Substitutions in a minibinder against a transposase helix-turn-helix protein

The target was the transposase putative helix-turn-helix domain-containing protein.

Target sequence: MKRAYLIEIKPTTEQISKIRQTIGVCRYIYNLYISKNKEVYESEGKFLSGYDFSKWLNNIHTKECDQWIKEVSSKAVKQAIMNGDKAFKRFFKGLSKFPRYKKRRSNM

Starting binder sequence: NRLMRAVREVLSKAKNAEEMIMAVAFAVYMHLGDKEIVKRIANRMNRAVEESDVDKETRAEIFVDIVETTVQEAREAQ

In silico complex, binder last:
């Protein structure tokens, strides 16, 4: 009976706040990757890979605006970009629909 | 036509075969909005890469031919 312990991991209030900030930033970056690709295609006739988008984000965009992105883990930012890249790849393979913008969840 | 000019433009700016495939698939979707044509074209381009190792210019012309043929086939099917 005493050996039926449950290991429970509960985030602190600060950890919960950081998780919500990170989710919001990652949603924003994912949506920005989709919209930037549409913009660049219409203006320059090219497609941005996740690598090209990451270089633009880090070297140009965040030096001029959206500087708050730098306050979030670089690993989380890279994962959001990779998720956008995967969404395009799945669409091109016929495994999913064209990537759609992510919406904010009001209860999360 | 406008689609084929767009396809040639994205191919000229792509750095490698993977980028060429993704860029062409994206261009075709932006012009036609038909995911089934995009899937068919992407599959044919991937097979072409697996079957031969050619320079970029030759690969671009093969991809142009794939797009042109696949779109024409779709138009003729009722």
């Amino acid at each position: 009976m005493k050996r039926a312990y449950l290991i429970e991991i509960k985030p602190t209030t600060e950890q919960i706040s950081k998780i919500r900030q990170t989710i919001g930033v990652c949603r924003y970056i994912y949506n920005l990757y989709i919209s930037k690709n549409k913009e660049v295609y219409e203006s320059e006739g090219k497609f941005l890979s996740g690598y090209d988008f990451s270089k633009w984000l880090n070297n140009i965009h965040t030096k001029e605006c959206d500087q708050w992105i730098k306050e979030v883990s670089s690993k989380a930012v890279k994962q959001a970009i990779m998720n956008g890249d995967k969404a395009f790849k799945r669409f091109f393979k016929g495994l999913s629909k064209f990537p759609r913008y992510k919406k904010r969840r009001s209860n999360m | 036509n406008r689609l084929m000019r767009a396809v040639r433009e994205v191919l000229s700016k792509a750095k490698n075969a993977e980028e060429m495939i993704m860029a062409v698939a994206f261009a075709v979707y932006m012009h036609l909005g038909d995911k089934e044509i995009v899937k068919r074209i992407a599959n044919r381009m991937n097979r072409a890469v697996e079957e031969s190792d050619v320079d970029k210019e030759t690969r671009a012309e093969i991809f142009v031919d794939i797009v042109e043929t696949t779109v024409q086939e779709a138009r003729e099917a009722q």

All structures and binding outcomes described here were computed predictions, not measurements.

The first mutant combined Ala6Trp in the binder's first helix with Ala27Val in its second, a pair best thought of as neutral for predicted binding. Ala6 had only grazed target Tyr41, whereas tryptophan lay against target Tyr41, Glu44 and Gly45. Position 27 touched that tyrosine either way. Losses elsewhere, including the salt bridge from binder Lys15 to target Asp52, may have offset the added packing. The start remained the best design so far.

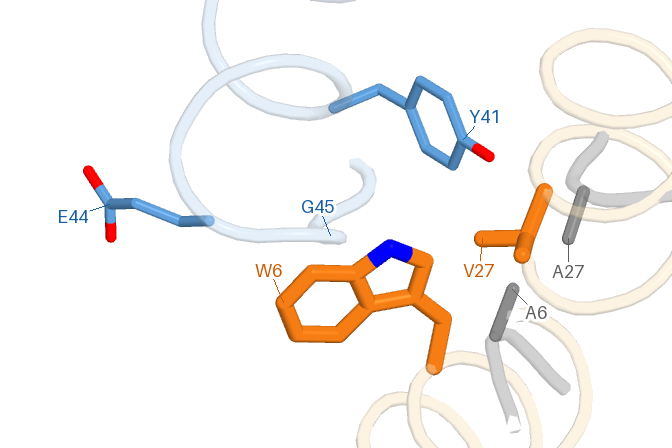
Ala6Trp and Ala27Val, with old side chains in gray, new ones in orange, and target Tyr41, Glu44 and Gly45 in blue. Dashes in these pictures mark polar contacts in a single prediction; some don't hold up in repeat predictions, and the text doesn't count them.

Scoring Lys39Glu, in the binder's third helix, suggested poorer predicted binding. Lysine had rested against Gly94 in a target loop, and the mutant could not be placed reliably on the target. That stretch of the target included Lys93 and Lys97, yet opposite charge brought no benefit, perhaps because lysine's longer hydrocarbon stem mattered more. Lys39 was kept.

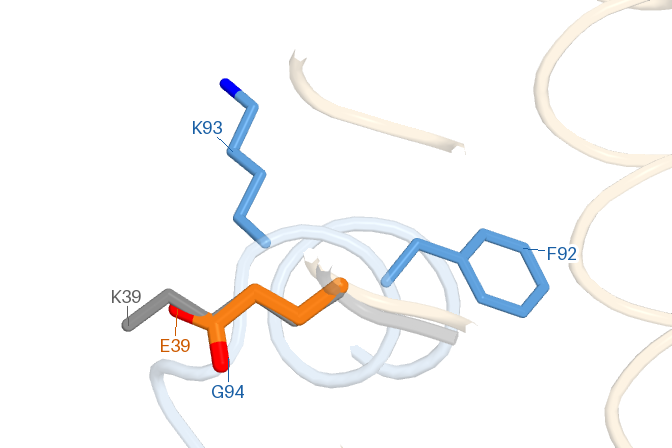
Lys39Glu beside target Phe92, Lys93 and Gly94.

With Val10Trp in the first helix and Glu18Tyr in the second, the binder's predicted affinity fell. Val10 had touched target Tyr41, and Glu18 had formed a salt bridge with target Lys89. No dependable complex emerged, and both substitutions were dropped. Crowding by tryptophan or loss of the charge pair could have been responsible.

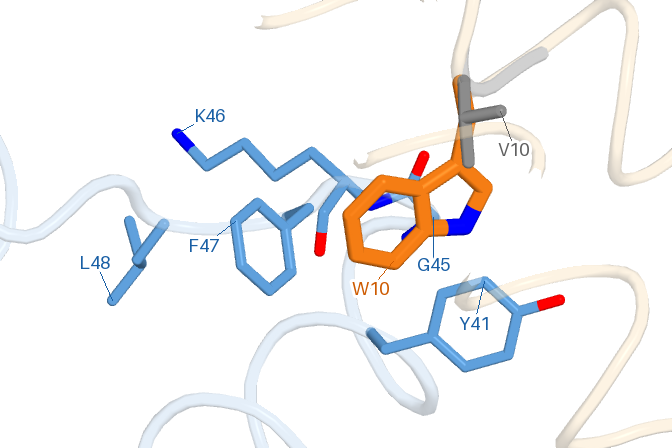
Val10Trp overlaid on the earlier design's pose, near target Tyr41, Gly45 and Phe47.

Lys15Ser, in a binder loop, together with Phe26Leu in the second helix, amounted to a downgrade in predicted binding. Serine could not preserve the salt bridge to target Asp52, while leucine replaced a ring nestled among target Tyr41, Phe47, Phe88, Phe92 and Phe98. The mutant's placement was uncertain, and this pair alone could not show which loss mattered. It was set aside.

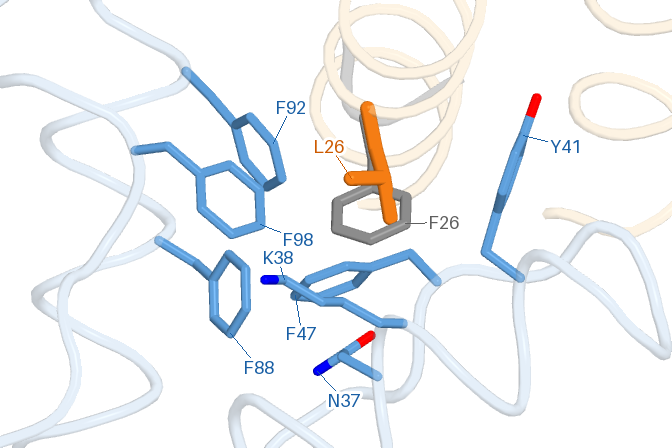
Phe26Leu among target Tyr41, Phe47, Phe88, Phe92 and Phe98.

Modelling Val10Ser in the first helix suggested poorer binding to the target. Valine had offered a small hydrophobic surface to target Tyr41, which polar serine would be expected to cover less well. That remained an inference, since the mutant had no trustworthy bound structure. Val10 stayed.

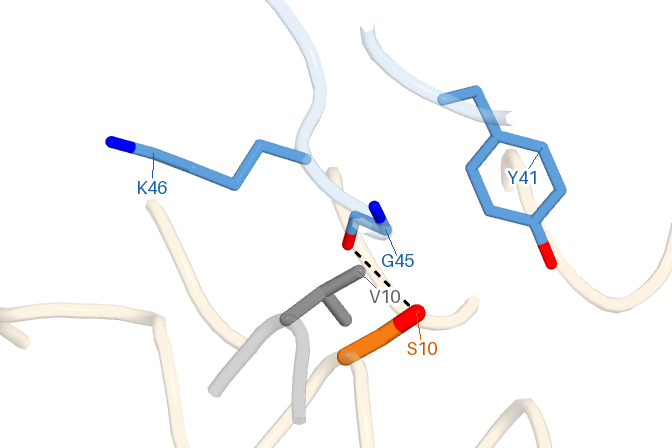
Val10Ser near target Tyr41, Gly45 and Lys46.

With Lys35Trp in the third helix, the computed affinity fell. Lysine had lain against target Phe91, and although an aromatic neighbour can suit a phenylalanine, the mutant found no convincing fit and was dropped. A rigid, bulky ring may have been ill suited to a spot also bordered by target Lys97.

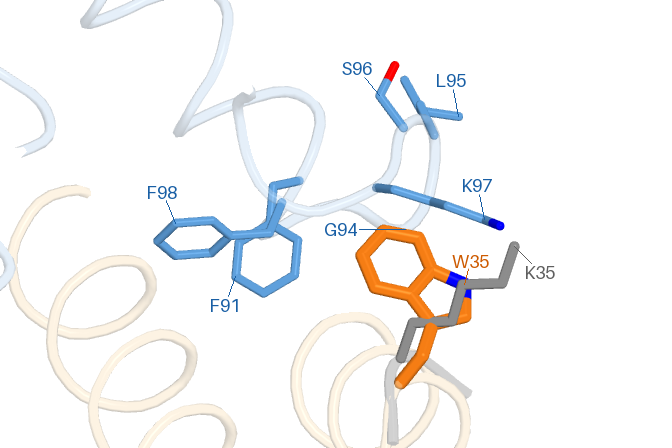
Lys35Trp with target Phe91 and the loop from Gly94 to Phe98.

Phe26Leu by itself was a downgrade in modelled binding and was not retained. The ring had touched target Asn37 and Lys38 as well as the aromatic cluster, whereas the leucine mutant had no well-defined position. This substitution was therefore harmful even with binder Lys15 intact. Leucine is hydrophobic, but its short, branched shape may have fitted the cluster poorly.

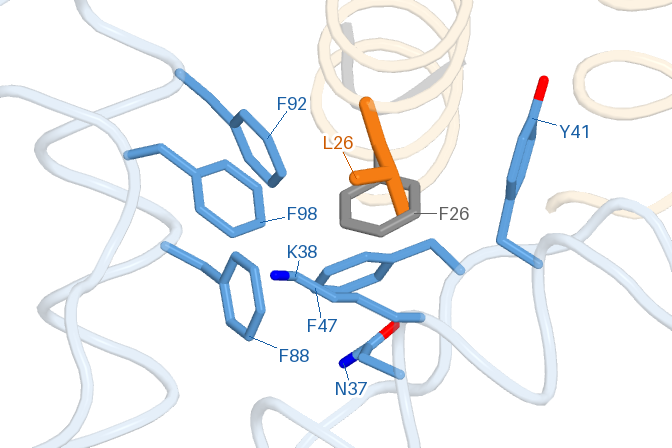
Phe26Leu with target Asn37, Lys38 and the aromatic residues, including Tyr41 and Phe92.

Scoring Phe26Met suggested far better predicted binding. Methionine kept contact with target Tyr41, Phe92 and Phe98, gave up the ring's other partners, and the binder shifted. Binder Ile21 now met target Phe92, binder Ala25 met target Phe91, and binder Met30 met target Glu42, while binder Lys13 and Lys15 lost their hydrogen bond and salt bridge, respectively. A flexible, unbranched side chain plausibly let the second helix settle in a way that phenylalanine and leucine did not. This mutant became the best design so far.

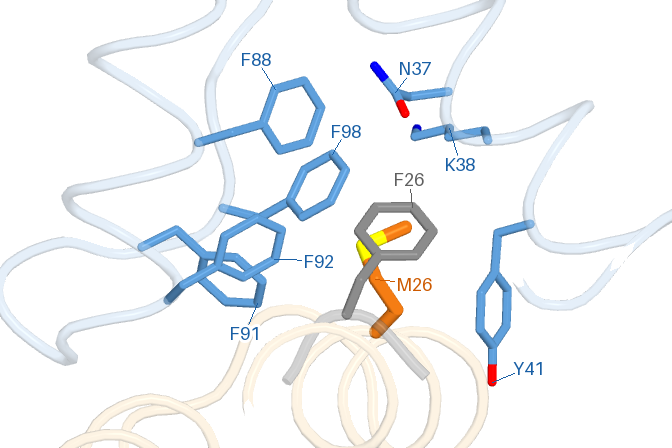
Phe26Met among target Tyr41, Phe91, Phe92 and Phe98.

With Ala23Pro, predicted affinity fell sharply from that of the Met26 design. Alanine had only brushed target Tyr41, so there was little direct contact to lose, yet no reliable complex was obtained. Proline lacks the backbone amide hydrogen needed within a helix and probably distorted the binder's second helix. Ala23 was kept.

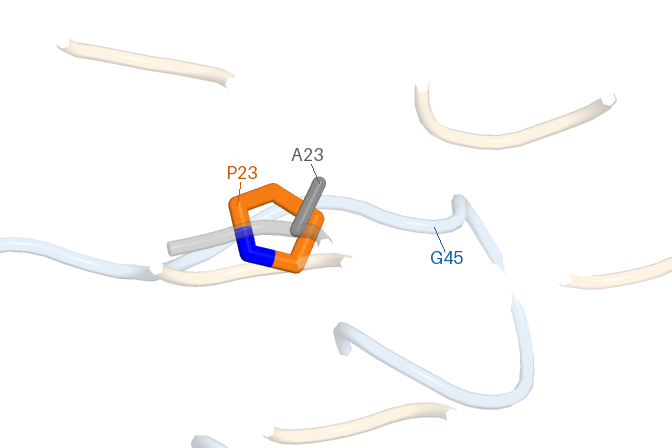
Ala23Pro near target Gly45.

Ile21Tyr, also in the second helix, represented a large downgrade in predicted binding. Isoleucine had leaned on target Phe92, and the tyrosine mutant could not be positioned with confidence. Its longer, rigid side chain and polar hydroxyl may not have fitted where a compact hydrophobic group had. Ile21 stayed.

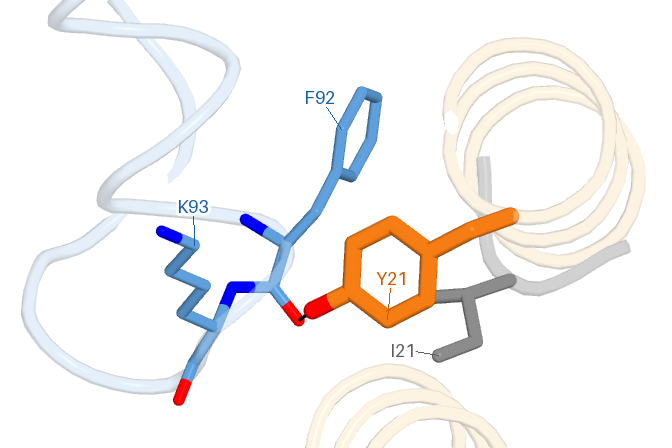
Ile21Tyr beside target Phe92 and Lys93.

Modelling Lys39Gln suggested far poorer binding. In the best design so far, this third-helix lysine lay along target Ser96 and Lys97, but with glutamine the arrangement became uncertain. Since both neutral glutamine and acidic glutamate had fared worse, the likely problem was losing lysine's reach or positive charge. Lys39 was again retained.

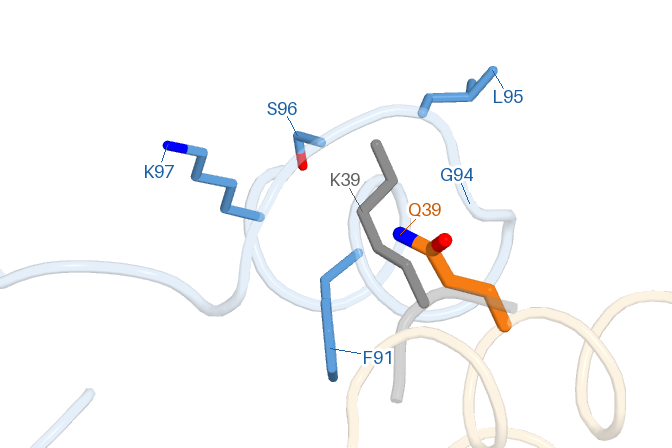
Lys39Gln with target Gly94, Ser96 and Lys97.

With Ala25Leu and Met26Phe together in the second helix, the expected affinity dropped steeply. Ala25 had fitted against target Phe91 and Phe92, and Met26 against target Tyr41, Phe92 and Phe98. The mutant lacked a credible bound arrangement and was discarded. Restoring phenylalanine undid an earlier gain, and leucine may have added crowding, although its share could not be separated.

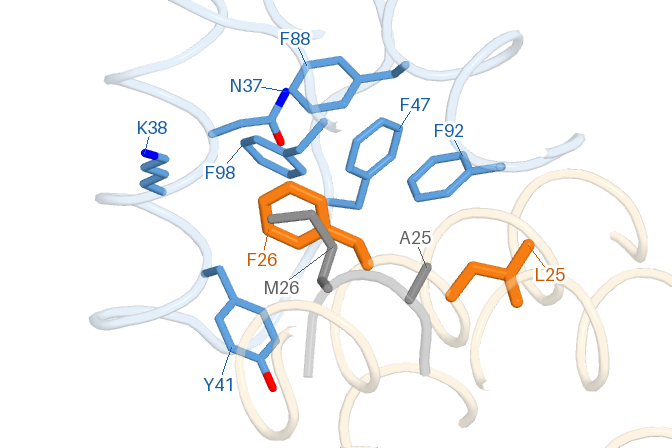
Met26Phe and Ala25Leu among target Tyr41, Phe47, Phe92 and Phe98.

Lys35Asp in the third helix was a large upgrade to predicted binding. In the Met26 design, Lys35 had no consistent partner on the target. Aspartate formed a salt bridge with target Arg100, hydrogen-bonded to the backbone of target Phe98 and rested against target Lys97, although binder Asp34 and Lys39 lost touch with that lysine. A short, negative side chain apparently suited this basic loop better than lysine or tryptophan, offering both opposite charge and a hydrogen-bond acceptor. Asp35 joined Met26 in the best design so far.

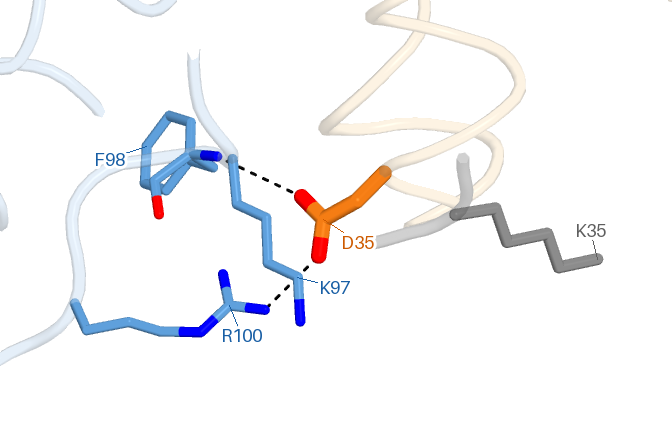
Lys35Asp with target Lys97, Phe98 and Arg100.

Scoring Met26Gln with Tyr29Ile, both in the second helix, suggested far poorer predicted binding. Met26 had sat in the target's aromatic cluster and Tyr29 against target Phe91 and Phe98, but the mutant's contacts could not be established. Burying a polar amide and removing a broad ring could each have been costly, so neither took the blame alone. Both substitutions were dropped.

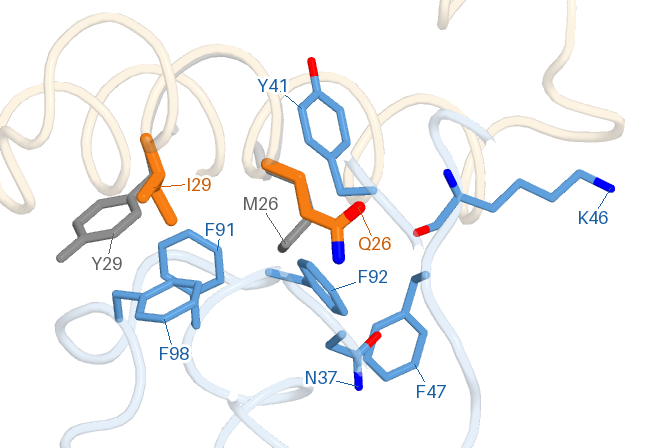
Met26Gln and Tyr29Ile overlaid on the earlier design's pose, with target Tyr41, Phe91, Phe92 and Phe98.

With Met22Gln in the second helix and Asn43Arg in the third, the binder's predicted affinity rose. Glutamine touched target Phe47 and Phe92, as methionine had. Arginine preserved asparagine's contact with target Gly94 and added a hydrogen bond to its backbone, while binder Asn46 came against target Lys93. A long hydrogen-bond donor may have suited this loop, but neither substitution was tested alone. Both were carried into the best design so far.

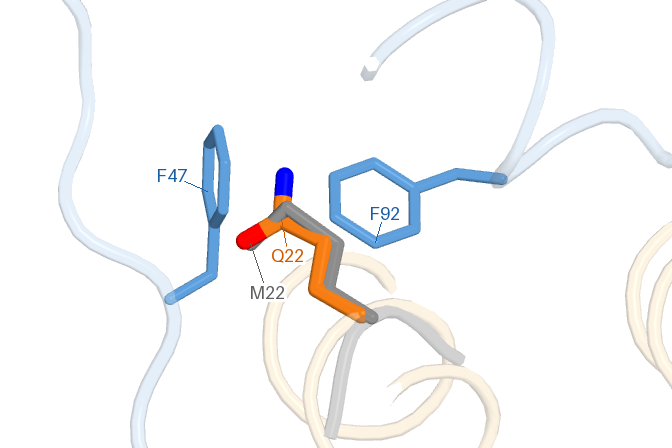
Met22Gln beside target Phe47 and Phe92.

Gln22Phe amounted to a large downgrade in computed binding. The ring kept glutamine's contacts with target Phe47 and Phe92 and also reached target Lys46. However, binder Ala25 and Met26 both lost target Phe92, and the methionine picked up target Phe91. The added ring seemed to disturb its neighbours' packing, so Gln22 stayed.

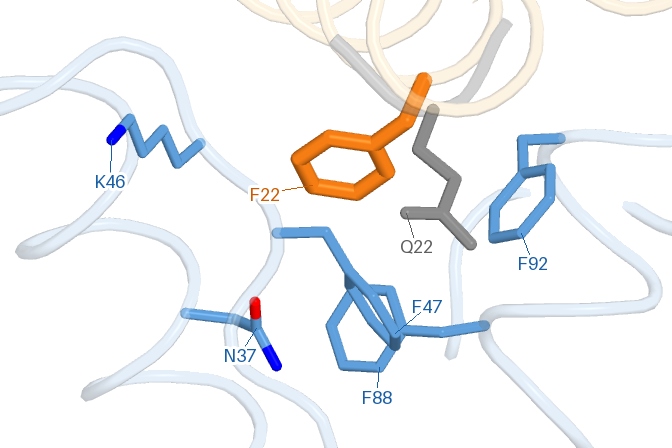
Gln22Phe with target Lys46, Phe47 and Phe92.

Modelling Tyr29Trp in the second helix suggested essentially unchanged binding. Tryptophan maintained the contacts with target Phe91 and Phe98 and extended to target Lys38. Either aromatic side chain apparently covered the phenylalanines adequately, and the extra reach brought no clear benefit. Tyr29 was kept.

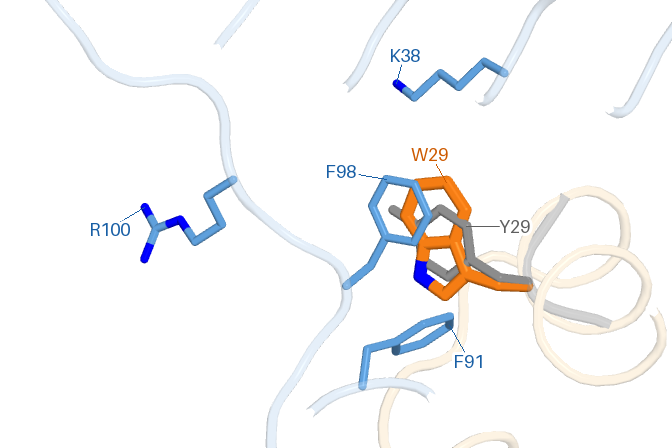
Tyr29Trp near target Lys38, Phe91 and Phe98.

With Arg43Trp in the third helix, predicted affinity stayed about where it was. Arginine's hydrogen bond to target Gly94 disappeared, tryptophan only skimmed target Lys93 and Gly94, and binder Asn46 parted from that lysine. The contacts did not explain why these losses cost so little, which cautioned against crediting the earlier paired gain to the hydrogen bond. Arg43 remained.

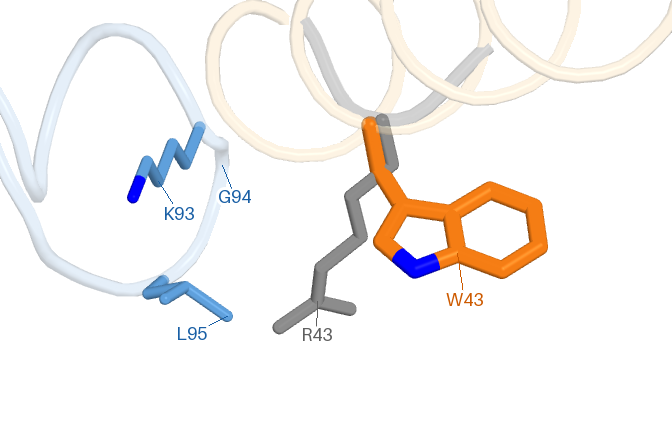
Arg43Trp beside target Lys93, Gly94 and Leu95.

Gln22Trp in the second helix was a downgrade in predicted binding and was not adopted. Tryptophan touched target Phe47 and Phe92 just as glutamine had, so the contacts offered no explanation. Both aromatic substitutions here had fared worse, hinting at a preference for flexibility. Size alone was insufficient, since the larger tryptophan did less harm than phenylalanine.

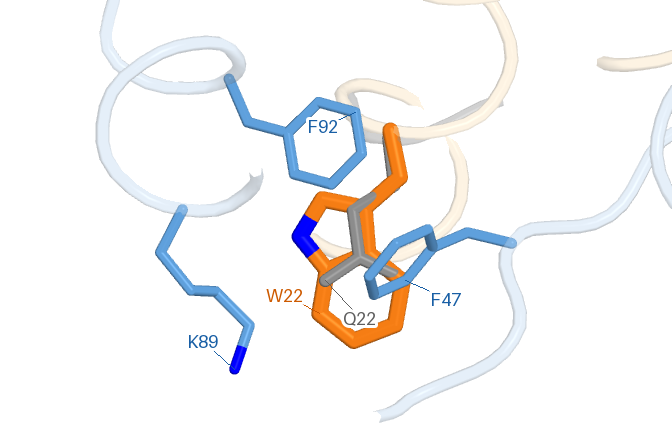
Gln22Trp with target Phe47, Lys89 and Phe92.

The best design overall carried Met22Gln, Phe26Met, Lys35Asp and Asn43Arg. It was predicted to bind far better than the start, with a confidently modelled interface.

Final binder sequence: NRLMRAVREVLSKAKNAEEMIQAVAMAVYMHLGDDEIVKRIARRMNRAVEESDVDKETRAEIFVDIVETTVQEAREAQ

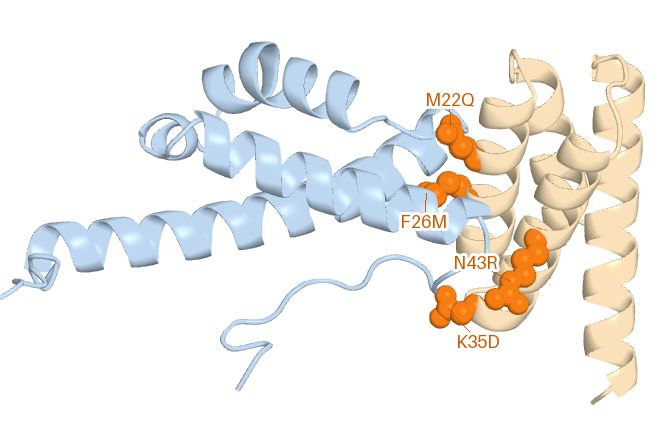
The whole final complex, with the target in pale blue, the binder in pale orange and side chains that differ from the start as orange spheres.

The predictions favored a binder whose second helix fitted closely over target Tyr41, Phe47, Phe91, Phe92 and Phe98. On the binder, that meant flexible, hydrophobic methionine at position 26, compact Ile21 and small Ala25 beside it, and tyrosine or tryptophan at 29. Glutamine served at 22, while binder Ala27, Met30 and His31 added cover around target Tyr41.

Along the binder's third helix, the predictions favored aspartate at 35, facing target Arg100 and the backbone of target Phe98, and lysine at 39, while position 43 accepted arginine or tryptophan. They argued against proline within the second helix, leucine or phenylalanine at 26, glutamate or glutamine at 39 and, in the starting pose, serine at 10. They also disfavored the aromatic rings tried at 21, 22 and 35: although this target surface was rich in aromatics, it rewarded shape and well-placed charge over added bulk.